# Residue replacements in an antibody Fv against an LtfC/p132/Gp6 beta-sandwich domain

## The target, its site and the first reference

The target was an LtfC/p132/Gp6 beta-sandwich domain-containing protein, and the chain modelled may be one domain of it.

Target sequence: MIEPGRYDITIYQGGTFKLDLQYKDSSSNPVNMTGYVVTAKLFSRKGDTLLATFTNTFTAQSDGKFQLSLTPAQTSAITEQGQYDVLIQEPGGDRFFLLQGNAFLDIGLSSQ

The site combined strand residues L87, E90 and G93–F97 with loop residues around M1–P4, Y23–V31 and P91–G92. It therefore offered acids (D25, E90, D94), one prominent base (R95) and greasy or aromatic patches (V31, Y36, F96, F97).

The binder was an antibody Fv, numbered sequentially along each chain.

Starting heavy and light chains: VH: EVQLVESGGGLVQPGGSLRLSCAASGYTFGFYFLHWVRQAPGKGLEWIGGIGLVDGDKIFSPKFKGRFTISADTSKNTAYLQMNSLRAEDTAVYYCARKDPPQGLDYWGQGTLVTVSS VL: DIQMTQSPSSLSASVGDRVTITCRASSSENIYFIHWYQQKPGKAPKLLIYSYTYLASGVPSRFSGSRSGTDFTLTISSLQPEDFATYYCQQSSGPKTFGQGTKVEIK

In the starting model, heavy K99 and light K96 formed salt bridges with target D94, and heavy D57 formed one with target R95. Heavy P101 and P102 lay against F96 and against D25 and V31. Structures and outcomes alike were computed, by predicting each complex and scoring its interface; nothing was measured. Each step was compared with the best design so far, called the reference.

## Heavy F33P/P102L with light K96R

With heavy F33P/P102L and light K96R introduced, the predicted affinity of the binder for the target fell. The reference was kept. Heavy F33 had rested on D94 and R95, heavy P102 on D25 and V31, and light K96 had paired with D94. None of the new side chains was placed reliably. Losing the aromatic ring of F33 may have contributed, but the three effects could not be separated.

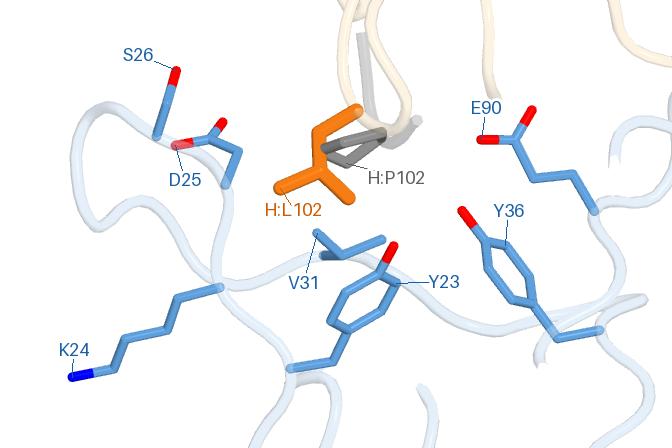
Close-up of heavy P102L near target D25 and V31, with the old side chain gray, the new one orange and the target's residues blue. Here and below, any dashes link polar atoms that lie close in one sampled model; the text counts only contacts that most of the models share.

## Heavy K99L with light S93R/G94T

It would seem that heavy K99L with light S93R/G94T left predicted affinity lower, and the reference stood. Heavy K99 had formed salt bridges with E90 and D94, whereas light S93 and G94 had only grazed P91 and G92. The new contacts were not modelled with confidence. Leucine carries no charge, so the loss of pairing with two acids was a likely factor.

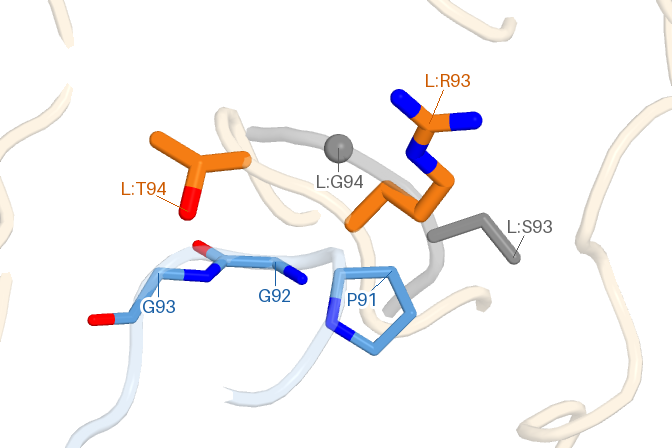
Close-up of light S93R and G94T, laid onto the earlier design's pose, beside target P91, G92 and G93.

## Heavy G52N with light F33V

With heavy G52N and light F33V made, the binder was predicted to bind the target far better, and both replacements entered the reference. Heavy G52 had made no lasting contact; N52 formed a hydrogen bond to the backbone of R95. Light V33 kept F33's contact with P91 but gave up Y36. Elsewhere, heavy F31 and F33 gained contacts with M1 and I2, while heavy V54 lost F97. The polar side chain of asparagine probably helped, though the pair was not separated here.

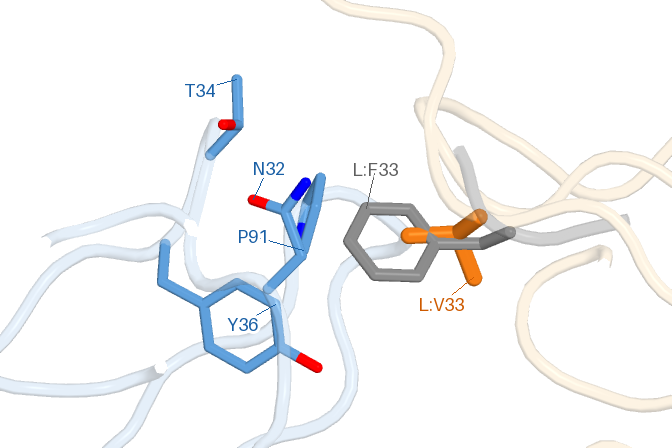
Close-up of light F33V near target Y36 and P91.

## Heavy F31Y with light S93L/P95L

What heavy F31Y with light S93L/P95L did, basically, was reduce predicted binding by a large margin. The reference was unchanged. Heavy F31 had lain against M1 and E3 and formed a backbone hydrogen bond with I2. Light S93 had little contact with P91 and G92, and P95 had none that persisted. The variant's contacts could not be trusted, so the cause remained open.

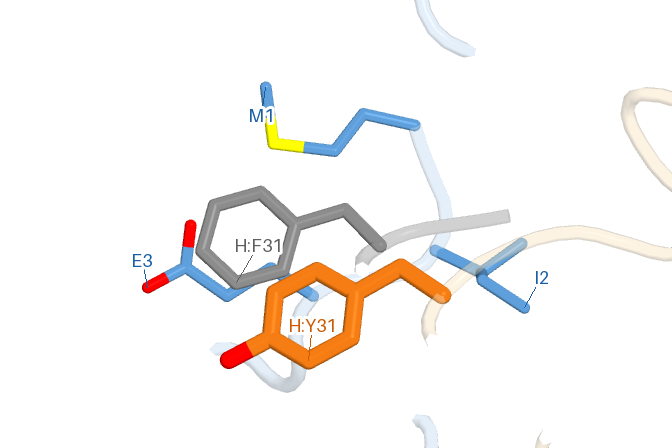
Close-up of heavy F31Y beside target M1, I2 and E3.

## Heavy I59R with light Y32L/Y54F

Heavy I59R with light Y32L/Y54F appeared to render the binder less potent at binding the target than the reference, which was retained. Heavy R59 still touched G93 and gained a hydrogen bond to its backbone, but placed a positive charge close to R95. Light L32 lost the contacts of Y32 with N32 and T34; light F54 kept N29 but lost the hydrogen bond to the backbone of P30. Charge repulsion at R95 may have been part of the penalty.

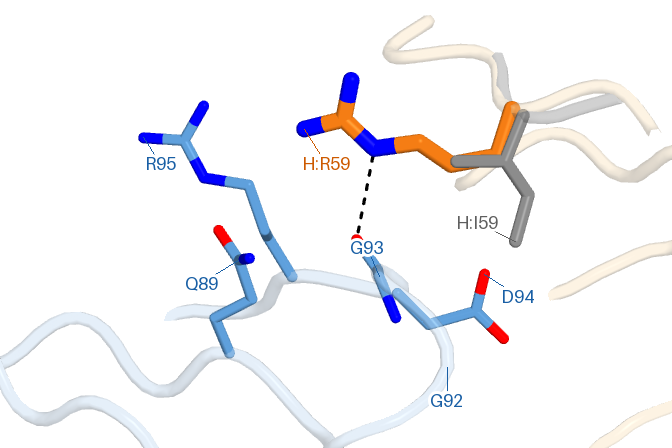
Close-up of heavy I59R near target G93, D94 and R95.

## Heavy N52Q/P102R with light Y54F

With heavy N52Q/P102R and light Y54F introduced, predicted affinity fell sharply, and the reference stayed in place. The old residues had supplied a hydrogen bond to the backbone of R95 (N52), contact with D25 and V31 (P102), and contact with N29 and P30 (Y54). No replacement had a dependable modelled position. The much larger arginine may have fitted poorly where the compact P102 had sat, but the step did not isolate it.

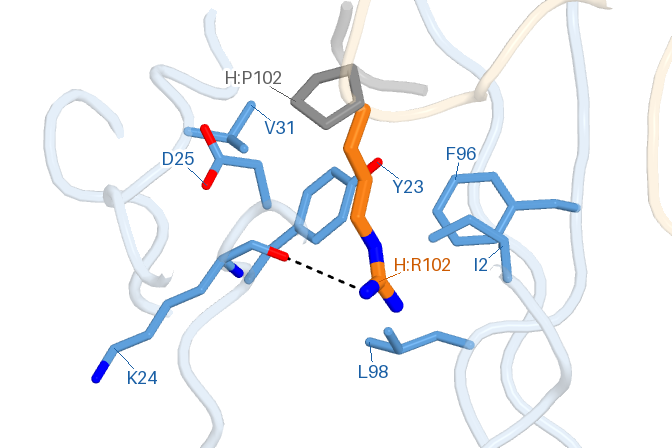
Close-up of heavy P102R near target Y23, D25, V31 and F96.

## Heavy N52E with light Y50K/S92P

It would seem that heavy N52E with light Y50K/S92P left predicted affinity far lower; the reference was not altered. Heavy N52 had bonded to the backbone of R95, light Y50 to D25 and N29, and light S92 had shared a backbone hydrogen bond with G92. The new arrangement was uncertain. Proline lacks the backbone N–H of serine, which may have weakened the contact at G92.

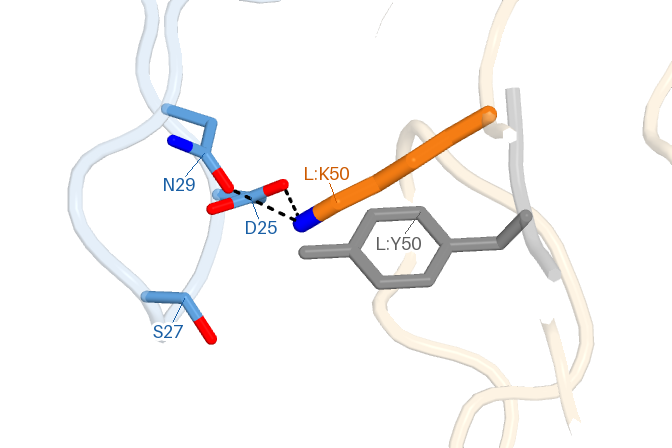
Close-up of light Y50K beside target D25 and N29.

## Light K96R

With light K96R made alone, the binder was predicted to bind the target equally well. The reference kept K96. Both side chains formed a salt bridge with D94, and R96 added a hydrogen bond to the backbone of G92. The shared positive charge probably explains the tolerance.

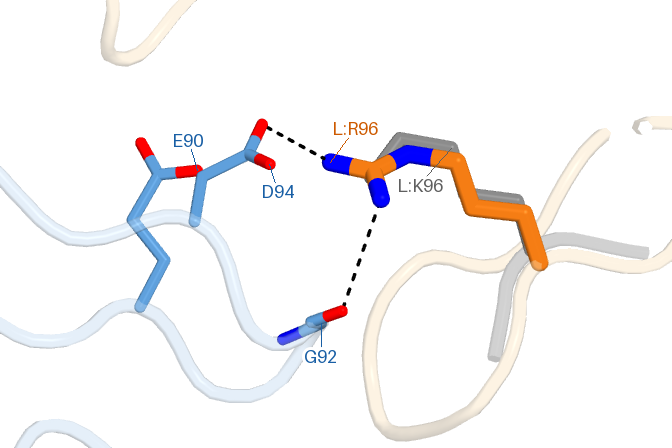
Close-up of light K96R near target E90, G92 and D94.

## Heavy K99S with light S93L

What heavy K99S with light S93L did, basically, was greatly reduce predicted binding, so the reference was kept. Heavy K99 had bridged to E90 and D94; light S93 had made only slight contact with P91 and G92. Neither new side chain was confidently placed. Serine is short and uncharged, and the missing positive charge was again a plausible cause.

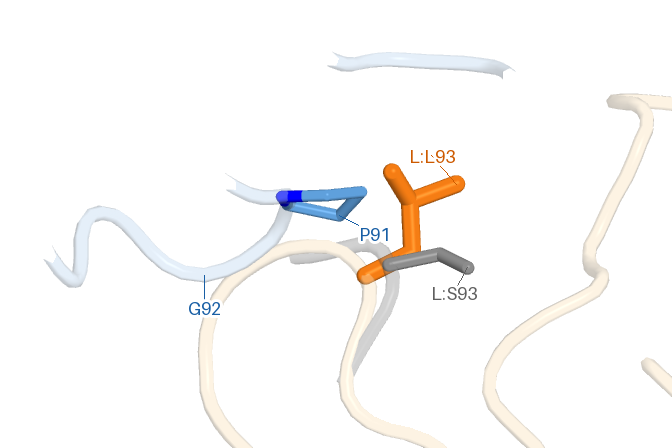
Close-up of light S93L beside target P91 and G92.

## Heavy F31Y/P102L

Heavy F31Y/P102L appeared to render the binder far less potent at binding the target than the reference, which remained in use. F31 had met M1, E3 and I2, and P102 had met D25 and V31. The model gave no trustworthy replacement contacts. Leucine is also nonpolar, so lost greasiness at 102 was an unlikely explanation; proline's compact shape may have mattered.

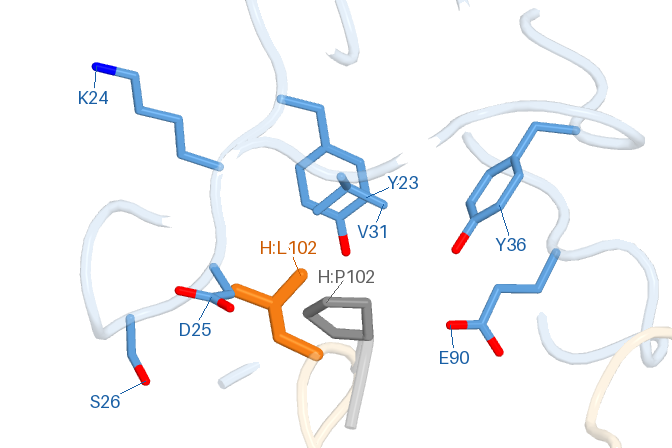
Close-up of heavy P102L, laid onto the earlier design's pose, near target D25, V31 and Y36.

## Light Y54R

With light Y54R introduced, the predicted affinity of the binder for the target rose, and R54 joined the reference. It preserved both contacts of Y54: N29 and the hydrogen bond to the backbone of P30. Nearby, light Y32 exchanged N32 for G35 and P91, while light Y50 lost its bond to N29 but kept D25. These mixed changes did not clearly explain the gain.

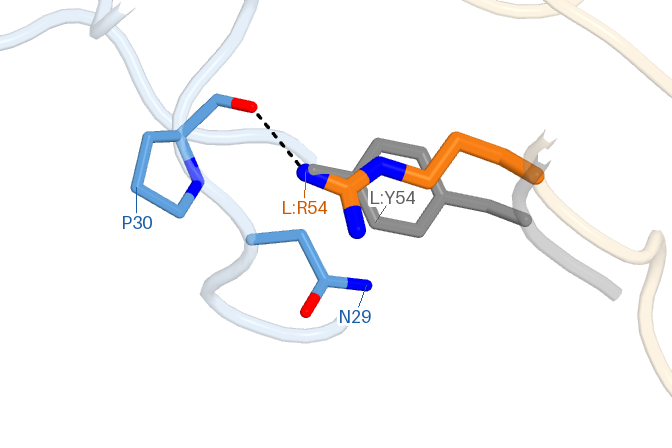
Close-up of light Y54R beside target N29 and P30.

## Heavy H35L with light Y50I

It would seem that heavy H35L with light Y50I left predicted affinity far lower. The reference did not change. Heavy H35 had formed a hydrogen bond to D94 and light Y50 one to D25. The new contacts were unresolved. Leucine's side chain cannot form hydrogen bonds, so an unsatisfied D94 may have contributed.

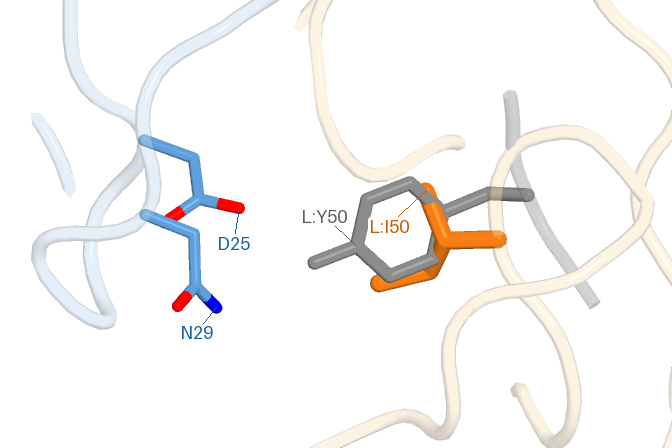
Close-up of light Y50I near target D25 and N29.

## Heavy K99R with light Y50M

With heavy K99R and light Y50M made, the binder was predicted to bind the target equally well, and the reference retained K99 and Y50. R99 reproduced the salt bridges with E90 and D94, as its positive charge would suggest. M50 lost the hydrogen bond to D25, and light V33 lost P91, yet no net penalty appeared.

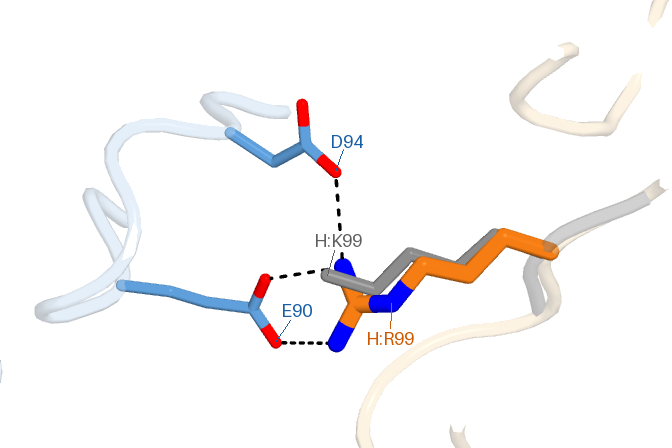
Close-up of heavy K99R beside target E90 and D94.

## Light I31S

What light I31S did, basically, was reduce predicted binding, and I31 stayed in the reference. Neither residue held a lasting target contact. Light Y32 lost G35 and P91, although heavy D100 and Q103 gained hydrogen bonds to S26. The smaller, polar serine may have supported the neighbouring loop less well.

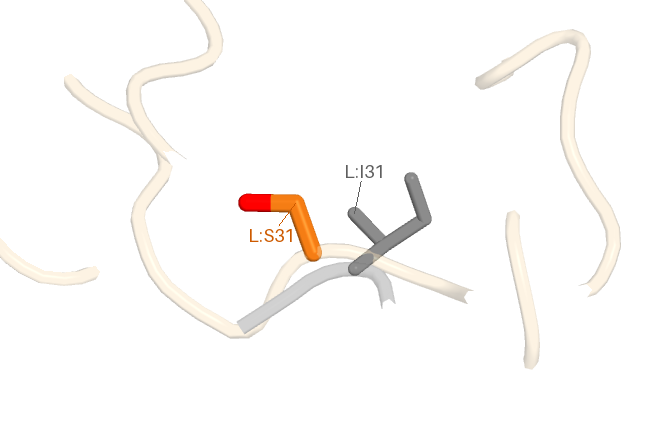
Close-up of light I31S, with no target residue close enough to be drawn.

## Light V33F

Light V33F appeared to render the binder less potent at binding the target than the reference, which kept V33. The ring touched N32, Y36 and P91, whereas valine had touched only P91. More contact thus brought no predicted benefit; the larger side chain may have been too bulky here.

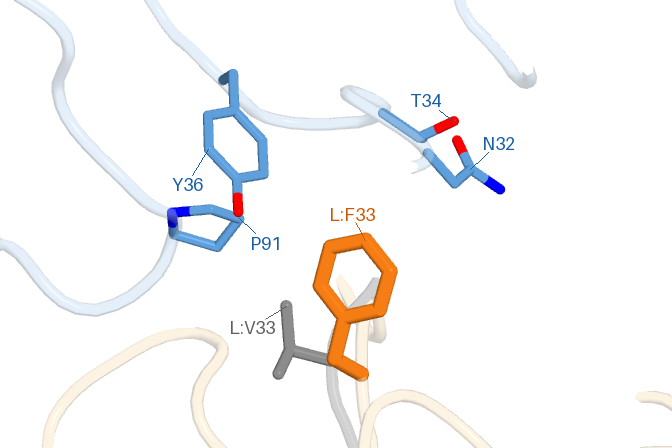
Close-up of light V33F near target N32, Y36 and P91.

## Heavy F31N/F33H with light S92D

With heavy F31N/F33H and light S92D introduced, predicted affinity fell, and the reference was left as it was. N31 lost most of F31's contact with M1 and E3. H33 gained hydrogen bonds to D94 and the backbone of R95, but gave up I2 and F96. D92 kept the backbone bond with G92 while sitting close to E90 and D94, where repulsion between acids may have hurt.

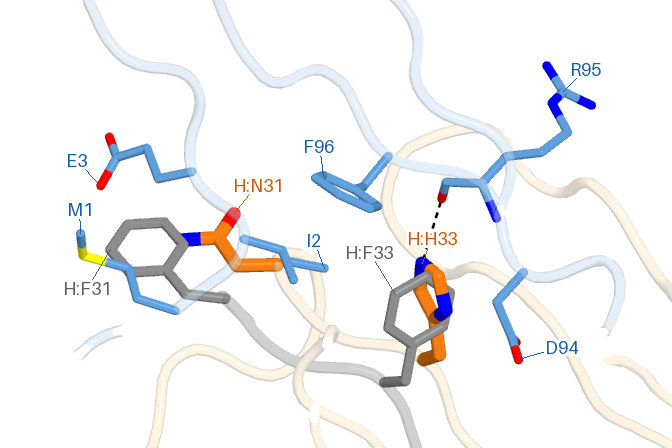
Close-up of heavy F31N and F33H near target M1, E3, D94 and R95.

## Heavy P101I with light G94R

It would seem that heavy P101I with light G94R left predicted affinity far lower; the reference was preserved. I101 kept I2 and F96 but exchanged E90 for Y23, and R94 rested on G92. These modest contact changes did not account for so large a drop.

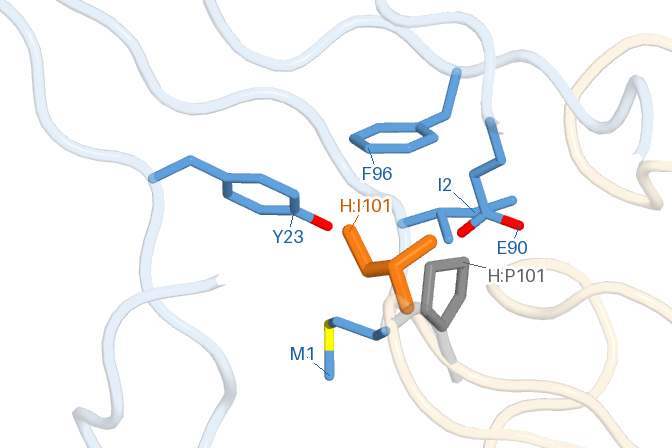
Close-up of heavy P101I beside target I2, Y23, E90 and F96.

## Heavy G30R/F31Y/F33P

With heavy G30R/F31Y/F33P made, the binder was predicted to bind the target better, and all three replacements entered the reference. R30 made no lasting contact. Y31 moved from M1 and E3 to E3 and P4, and P33 kept only D94 among F33's contacts. Heavy N52 gained a hydrogen bond to the backbone of G93 and contacts with D94 and R95, while heavy K99 lost its bridge to D94. Smaller P33 may have made room for N52, but no single replacement could be credited.

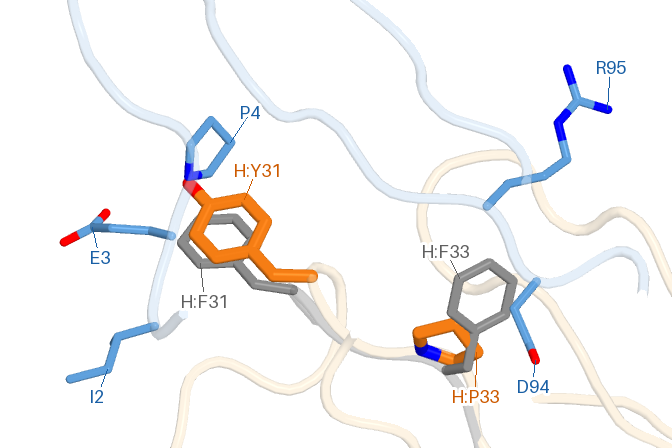
Close-up of heavy F31Y and F33P, with the old binder laid onto the new pose, near target E3, P4, D94 and R95.

## The final design

The last reference was the best design overall, predicted to be far better than the start. It carried heavy G30R/F31Y/F33P/G52N and light F33V/Y54R.

Final heavy and light chains: VH: EVQLVESGGGLVQPGGSLRLSCAASGYTFRYYPLHWVRQAPGKGLEWIGGINLVDGDKIFSPKFKGRFTISADTSKNTAYLQMNSLRAEDTAVYYCARKDPPQGLDYWGQGTLVTVSS VL: DIQMTQSPSSLSASVGDRVTITCRASSSENIYVIHWYQQKPGKAPKLLIYSYTRLASGVPSRFSGSRSGTDFTLTISSLQPEDFATYYCQQSSGPKTFGQGTKVEIK

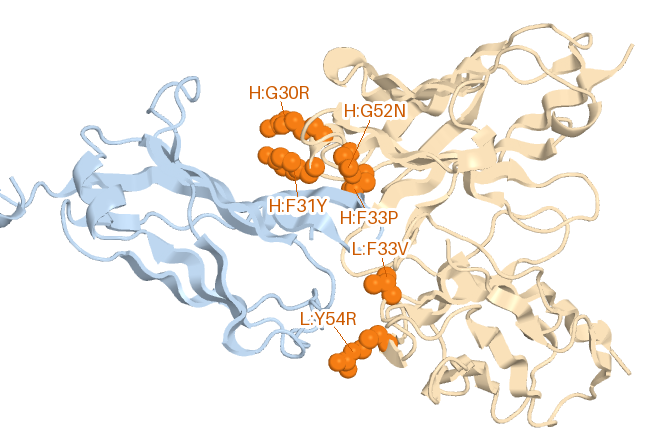
The whole final complex, with the target pale blue, the binder pale orange and the side chains that differ from the start shown as orange spheres.

## What this target wants from a binder

The predictions favored positive side chains facing E90 and D94. Lysine and arginine were interchangeable at light 96, and apparently at heavy 99, where leucine and serine appeared only in losing combinations. Acids near this patch, such as light D92, were best avoided, as was extra positive charge near R95, where heavy D55 and D57 formed salt bridges in the final model.

At heavy 52, asparagine suited the backbone of G93 and R95; glutamine and glutamate occurred only in unfavorable sets. Heavy H35, P101 and P102 were also best kept, though their replacements were never tested alone. The clearest size preference was at light 33, where valine outranked phenylalanine. Light I31 was worth keeping despite its lack of direct contact, and arginine was favored at light 54.

Other lessons were conditional. Heavy Y31 and P33 succeeded together with R30, but each had also appeared in losing sets. Light Y50 bonded to D25, yet methionine was tolerated alongside heavy R99. Larger residues at light 93 and 94 never appeared in a favored design, so the small originals remained the safer choice.